# A nanobody against a Lipomyces PIH1 domain

The chemical problem at this site is that charged and greasy surfaces lie side by side. The target, a PIH1 N-terminal domain-containing protein from Lipomyces, presents helices where glutamates mix with leucines and isoleucines, bordered by loops that add tryptophan, valine and arginine. A binder has to cover nonpolar surface while leaving the charges either paired or in water.

The target sequence, which may be a single domain of the protein: MLNEGEYSLVPSSGFVVKTALEVPMTDPPASAGTKVFLNICYNKRVPEAPGGFEKIEEAIMRDDWAIPVIVSSAREDTDKAGSKCLVYDCCANTKILQYALRDSNVRLVLIESCLEVAEHHAGTVFSRGILSTTTAYS

The starting nanobody (VHH): QVQLQESGGGLVQAGGSLRLSCAASGSTLGIVRMGWYRQAPGKQRELVAVINRRVPGYADSVKGRFTISRDNAKNTVYLQMDSLRPEDTAVYYCNALQGLGSGEEYWGQGTQVTVSS

Backbone model:
């Protein structure tokens, strides 16, 4: 379930996905419920989807989508309440922005692509039930 | 709508194995995560295992003993439970999430697993 926040637009400079560990992580050690932040930004140097983005909406309907993203390893940080959290920096090709603005499914698949790569790095699963987004830049 | 049907529960001796299945039917496009929860009498429902499209995750209490897997062609998730202990006795519920953060969450009816000593 999405909480309040920036549901309608993806800013050109990026946004933040807030979630949490569903299952404990071993490296770095972190308990279930530890907050996870994905900073999602855009860069022209990140590869486009194979064949470009023009068929991405059709690919999503067939559950046959792939959006290239570059995701860092986790870095540990503290949130404003002083609790430990994990941060991943994520980057996708700038051209996806126009498609994400016109089709919310593209935005969700961009977020899912970043989550899946970060989960692969972490060896664990992040929550989709408490996921929220906010603008990071404007 | 998504309907979830669990199967494979039953009575087993400690040290034994069971394999649970959960088949999803209906409007299953866009399921991003499936999983298993369990609830023992007098306890809160707890996470056992989850899987997105590729990566599994496990509660510490079952890690190394249980394996979750997903057959996307059949819209089915499995929980292989090995080295069962009496404390694994519970009703096991299948869960699916459709869409990110939408609150479109579906639950099965549950299947009883009883592990005798």
């Amino acid at each position: 379930m999405l909480n309040e926040g920036e549901y309608s637009l993806v800013p050109s400079s990026g946004f933040v996905v807030k979630t949490a560990l569903e299952v404990p992580m071993t490296d770095p050690p972190a308990s279930a419920g530890t907050k996870v932040f994905l900073n999602i930004c855009y860069n022209k140097r990140v590869p486009e989807a194979p064949g470009g983005f023009e068929k991405i909406e059709e690919a999503i309907m067939r559950d046959d989508w792939a959006i290239p993203v570059i995701v860092s390893s986790a870095r540990e940080d503290t949130d404003k309440a002083g609790s430990k959290c994990l941060v991943y920096d994520c980057c996708a090709n700038t051209k996806i922005l126009q498609y994400a603005l016109r089709d919310s499914n593209v935005r969700l698949v961009l977020i899912e692509s970043c989550l899946e790569v970060a989960e692969h790095h972490a060896g664990t699963v992040f929550s989709r039930g408490i996921l929220s987004t906010t603008t990071a830049y404007s | 709508q998504v309907q979830l049907q669990e199967s494979g529960g039953g009575l087993v001796q400690a040290g034994g194995s069971l394999r649970l299945s959960c088949a999803a039917s209906g409007s299953t496009l866009g399921i991003v995560r499936m999983g298993w929860y369990r609830q023992a009498p007098g306890k809160q429902r707890e996470l056992v295992a989850v899987i997105n499209r590729r990566v599994p995750g496990y509660a510490d209490s079952v890690k190394g003993r249980f394996t979750i897997s997903r057959d996307n062609a059949k819209n089915t998730v499995y929980l292989q439970m090995d080295s069962l202990r009496p404390e694994d006795t519970a009703v096991y519920y299948c869960n699916a999430l459709q869409g990110l953060g939408s609150g479109e969450e579906y639950w099965g009816q549950g299947t009883q697993v009883t592990v005798s000593s």

Every structure and binding effect here is a computational prediction, with no experimental measurement behind it. Numbering runs sequentially along each chain and follows no antibody scheme.

At the start, the binder's CDR1 pairs Arg33 with target Glu22 and rests Leu29 on target Met61. CDR2 faces target Glu116 and Glu119, while CDR3 lies against target Leu108, Ile111 and Arg128. Each design applies a script-chosen edit to the working design, meaning the best so far, and is compared with it.

## CDR2 at the acidic helix

The edit p.Asn52Thr comes out ahead in the prediction and is carried forward. Binder Asn52 hydrogen-bonds to target Glu119, whereas threonine sits against target Arg128, and binder Val55 now reaches target Val125. Threonine is compact and branched at its beta carbon, so it may help this part of CDR2 settle against the target.

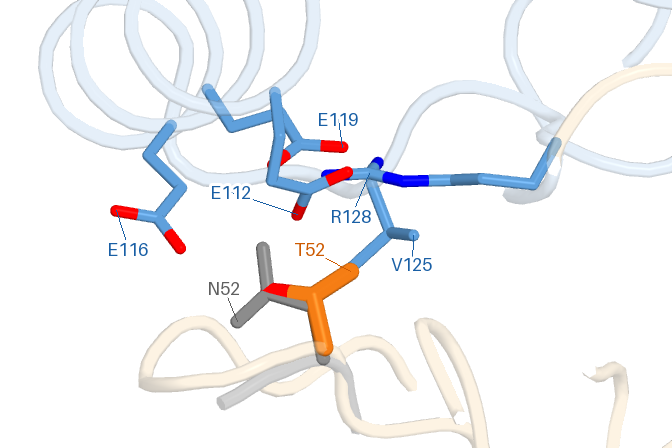
The p.Asn52Thr site, with the old side chain gray, the new one orange, and target residues including Glu119, Val125 and Arg128 blue. Throughout, dashed lines are the polar contacts of just the one model drawn; the text follows the consensus of the predictions, so the two can differ.

Next door, p.Arg53Asn comes out behind, so arginine stays. Both side chains lie against target Trp65 and Glu116, but only arginine forms a salt bridge with the glutamate. Binder Val55 also lets go of target Val125. The likely lesson is that covering this acidic spot is worth less without a positive charge to match it.

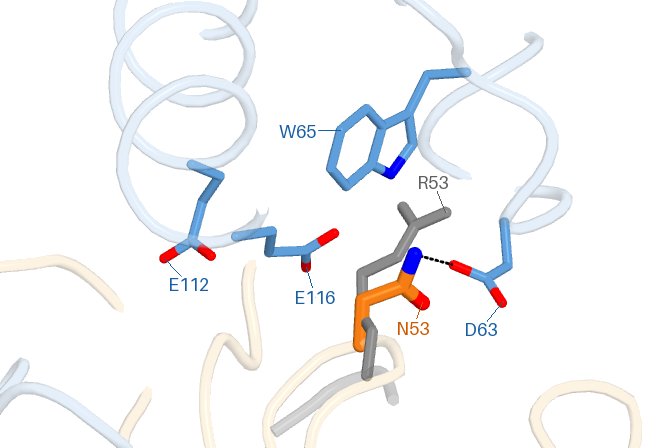
Binder p.Arg53Asn beside target Asp63, Trp65, Glu112 and Glu116.

## CDR1 at the nonpolar patch

With p.Leu29Phe, the design comes out ahead and becomes the working design. Binder Leu29 touches target Met61, while the broader phenyl ring spans target Ile60, Met61 and Asn105. Binder Arg53 also picks up a salt bridge to target Asp63. A large, flat hydrophobe plausibly covers this patch more fully than leucine can.

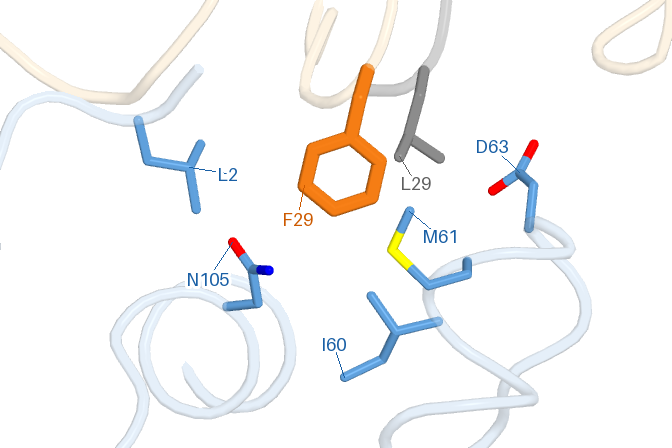
Binder p.Leu29Phe among target residues including Ile60, Met61 and Asn105.

## The CDR2 turn and its flanks

The prediction puts p.Arg54Gly far ahead, and the edit is kept. Binder Arg54 gives up its salt bridge to target Glu116, and the glycine backbone hydrogen-bonds to target His120. Its neighbours gain as well: binder Thr52 bonds to target Glu119, binder Arg53 pairs with Glu116, and binder Val55 leans on His120. Some packing disappears, between binder Phe29 and target Met61, binder Val32 and target Leu108, and binder Thr52 and target Val125.

Glycine allows close approach and backbone angles that other residues find costly. It probably lets the whole turn seat better, which would outweigh the ion pair it surrenders.

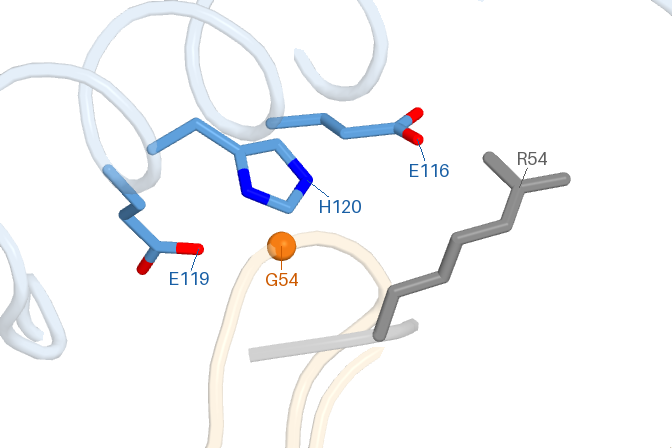
Binder p.Arg54Gly near target Glu116, Glu119 and His120, with the old binder laid onto the new pose.

Further along CDR2, p.Tyr58Arg comes out far behind and is dropped. Binder Tyr58 only grazes target Val23, and arginine finds no lasting partner. Yet binder Gly54 and Val55 both lose their hold on target His120. This suggests that the tyrosine supports the loop's shape despite having little direct contact.

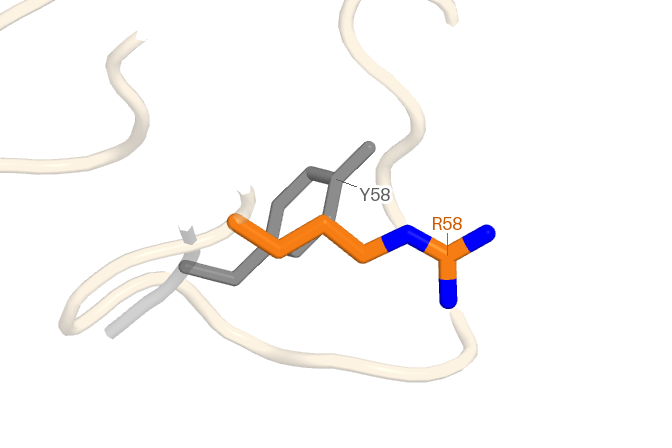
Binder p.Tyr58Arg, with the old binder laid onto the new pose and no target residue close enough to draw.

The design carrying p.Arg53Leu lands far behind. In the working design, binder Arg53 lies along target Trp65 and Glu116 and pairs with the latter's carboxylate. The leucine variant cannot be placed reliably, so its contacts are unknown. Taken with the asparagine result, this points to a need for arginine's reach and charge, and Arg53 remains.

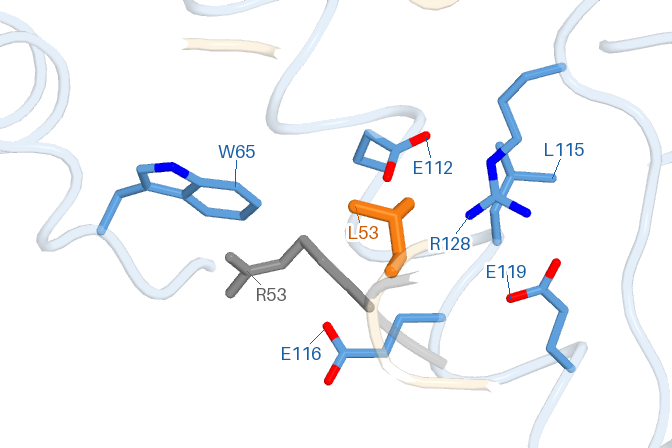
Binder p.Arg53Leu laid onto the earlier design's pose, near target residues including Trp65, Glu112 and Glu116.

## Around target Arg128

In CDR3, p.Leu97Asn comes out behind in the prediction and is set aside. Both binder side chains rest against target Arg128, so the contacts alone do not explain the difference. Arginine has a hydrocarbon stem as well as a charged tip, and leucine may be the better neighbour for that stem.

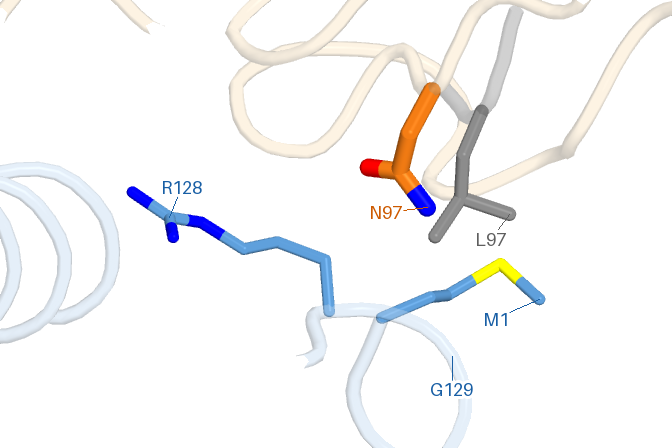
Binder p.Leu97Asn with target Met1, Arg128 and Gly129.

At the same position, p.Leu97Gln falls far behind, and leucine is retained. Glutamine still touches target Arg128, but the binder shifts and its Gly54 loses the backbone hydrogen bond to target His120. An amide is costly to take out of water, and accommodating this one may disturb the fit as far away as CDR2.

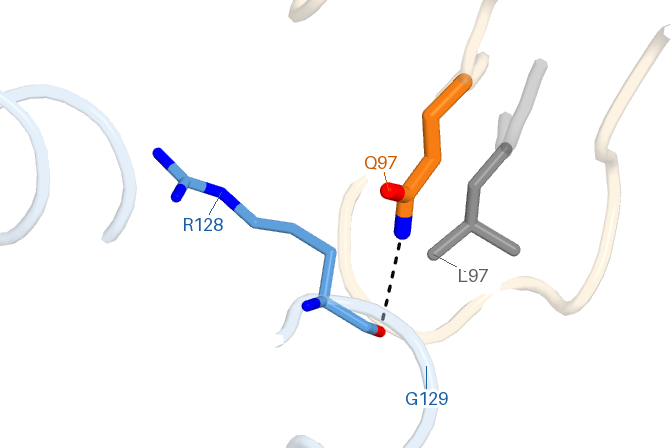
Binder p.Leu97Gln next to target Arg128 and Gly129.

Back in CDR2, p.Thr52Pro comes out behind, leaving threonine in place. Proline touches target Val125 and Arg128 but lacks threonine's hydrogen bond to target Glu119. Binder Val32 gains target Leu108, and binder Arg53 bonds to the backbone of target Trp65. Against that, binder Gly54 loses target His120 and binder Val55 loses target Thr124. The ring may restrict the backbone in a way that unseats the turn.

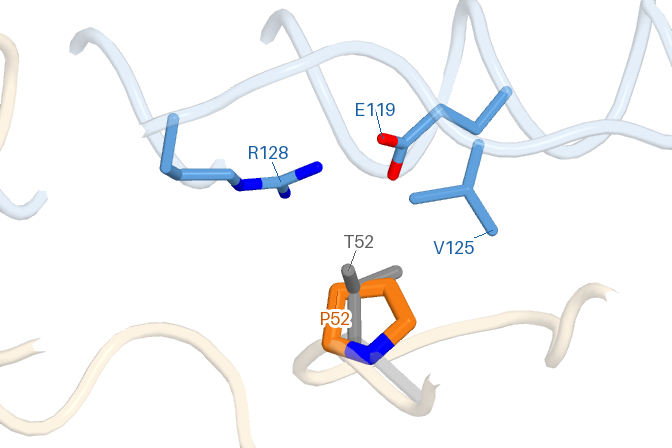
Binder p.Thr52Pro facing target Glu119, Val125 and Arg128.

The CDR3 edit p.Leu100Phe puts the design far behind and is discarded. Binder Leu100 nestles among target Leu108, Ile111, Arg128 and Leu131. In a shifted pose, phenylalanine instead meets target Ile60, Trp65, Leu108, Val109 and Glu112. Binder Val32 and Thr52 come away from Arg128, and binder Phe29 trades target Asn105 for Met61. The ring seems too bulky for leucine's niche, and its new contacts apparently do not compensate.

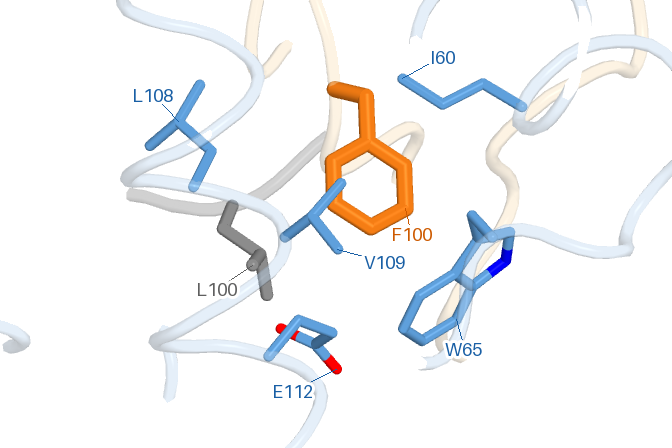
Binder p.Leu100Phe with target Ile60, Trp65, Leu108, Val109 and Glu112, the old binder laid onto the new pose.

In CDR1, p.Val32Ile comes out far behind, so valine stays. Binder Val32 touches target Glu112 and Arg128, while isoleucine keeps only Glu112. The binder moves, its Thr52 losing target Glu119 and Arg128 and its Phe29 losing target Asn105, although new contacts appear, such as framework Leu47 against target Glu22. There may be too little room here for even an extra carbon.

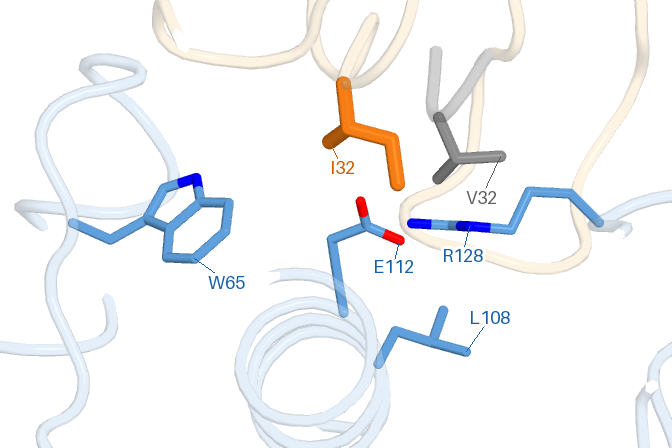
Binder p.Val32Ile among target Trp65, Leu108, Glu112 and Arg128.

Restoring the starting residue with p.Thr52Asn leaves the design far behind in the prediction, and threonine is kept. Like threonine, asparagine bonds to target Glu119 and touches target Arg128. The differences lie elsewhere: binder Val32 gains target Leu108, while binder Gly54 and Val55 lose target His120 and Thr124, respectively. Proline brings the same losses, which suggests that threonine's advantage lies in positioning the turn that follows it.

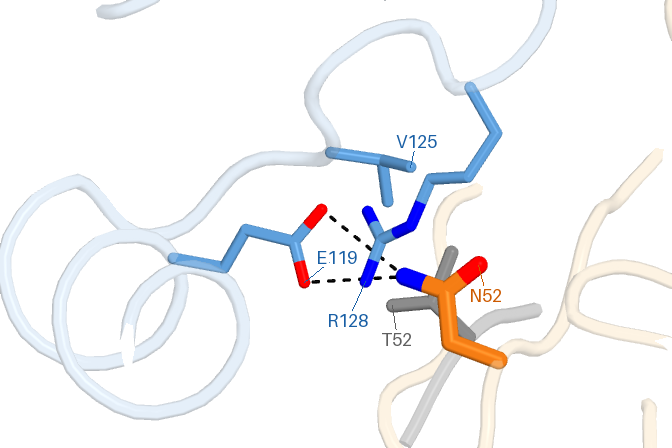
Binder p.Thr52Asn alongside target Glu119, Val125 and Arg128.

## The edges of CDR3 and CDR2

With p.Gly99Asn in CDR3, the design comes out far behind and is not adopted. Binder Gly99 merely brushes target Leu108, and the variant has no dependable pose from which to read a cause. Glycine may be needed for the bend that presents the adjacent binder Leu100.

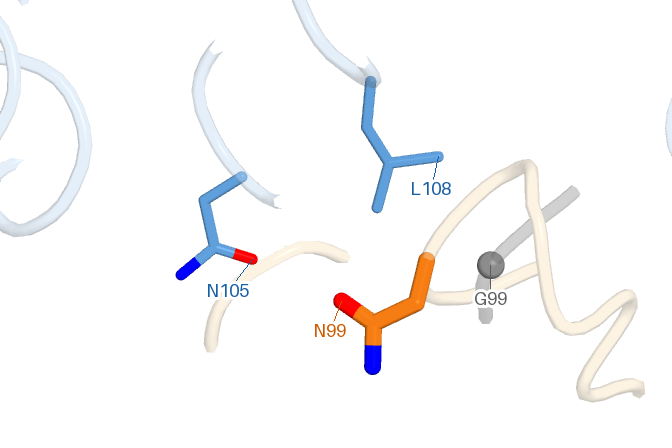
Binder p.Gly99Asn near target Asn105 and Leu108.

The prediction places p.Pro56Asp, in CDR2, far behind the working design, which keeps proline. Binder Pro56 skims target Val125, and aspartate makes only glancing contact with target Gly123, Thr124 and Val125. The pose changes, bringing binder Leu47 onto target Glu22 and Val23, but taking binder Phe29 off target Ile60 and Asn105 and binder Val32 off target Glu112. Lost rigidity or added negative charge near an acidic surface could be responsible, and this edit cannot separate them.

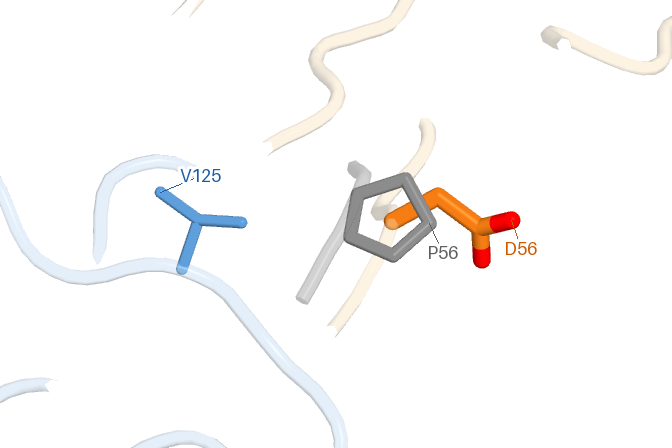
Binder p.Pro56Asp beside target Val125.

## Nonpolar contacts in CDR1 and CDR3

The edit p.Phe29Met comes out behind, and phenylalanine remains. Methionine keeps the contact with target Ile60 but exchanges target Asn105 for Met61. Like the original leucine, it is nonpolar and misses Asn105, so the ring's breadth and rigidity probably matter beyond simple hydrophobicity.

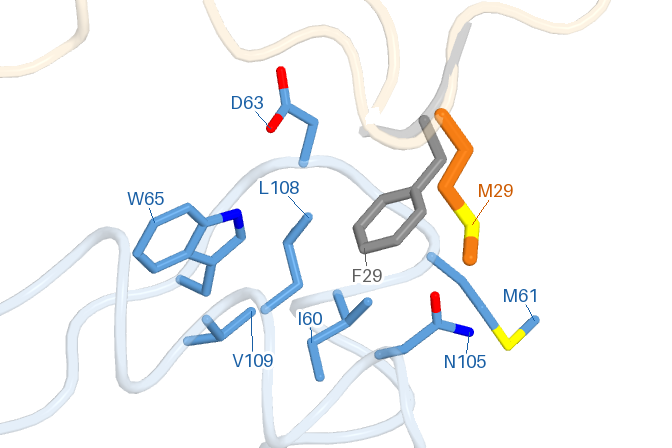
Binder p.Phe29Met among target residues including Ile60, Met61 and Asn105.

For p.Leu97Tyr, the design comes out behind in the prediction, so leucine stays. Tyrosine also lies against target Arg128, but the binder shifts. Binder Arg33 gains a hydrogen bond to the backbone of target Phe126 while approaching the like charge of Arg128. Binder Thr52 loses its bond to target Glu119, binder Val32 leaves Arg128, and binder Phe29 swaps target Asn105 for Met61. The larger side chain seems to keep its own contact at the expense of others.

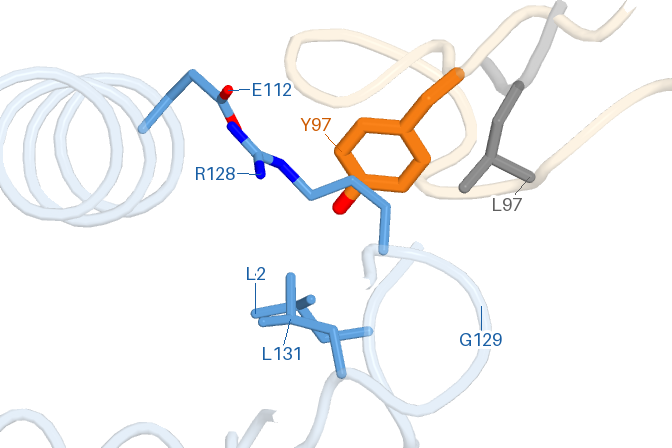
Binder p.Leu97Tyr with target residues including Glu112, Arg128 and Leu131.

## The whole interface

The best design overall is p.Leu29Phe/p.Asn52Thr/p.Arg54Gly. It comes out far ahead of the starting nanobody in the prediction, and its interface is modelled with confidence.

Its sequence: QVQLQESGGGLVQAGGSLRLSCAASGSTFGIVRMGWYRQAPGKQRELVAVITRGVPGYADSVKGRFTISRDNAKNTVYLQMDSLRPEDTAVYYCNALQGLGSGEEYWGQGTQVTVSS

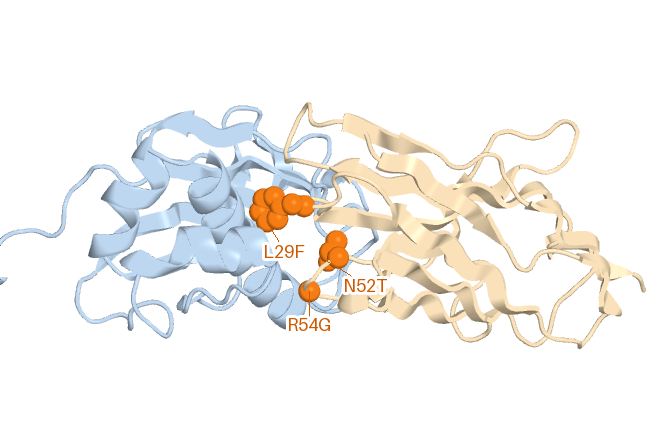
The whole final complex, with the target pale blue, the binder pale orange, and side chains that differ from the start as orange spheres.

At the acidic helix, the predictions favor a closely seated CDR2 with a well-placed positive charge. Binder Thr52 hydrogen-bonds to target Glu119, binder Arg53 pairs with target Glu116 beside Trp65, and binder Gly54 offers its backbone to target His120. Binder Val50 and Val55 supply small nonpolar side chains against target Val125.

Elsewhere, they favor hydrophobes of the appropriate size: an aromatic ring at binder position 29 for target Ile60 and Asn105, and binder Val32, Leu97 and Leu100 around target Arg128. The salt bridge from binder Arg33 to target Glu22 and the backbone bond from binder Gly101 to Arg128 appear in both the starting and final models, though no edit tests them.

The predictions argue against a neutral residue at binder position 53, asparagine or proline at 52, amides at 97, and extra bulk at 32, 97 or 100. They also favor keeping binder Pro56, Tyr58 and Gly99, which hardly meet the target but may hold the contacting loops in shape.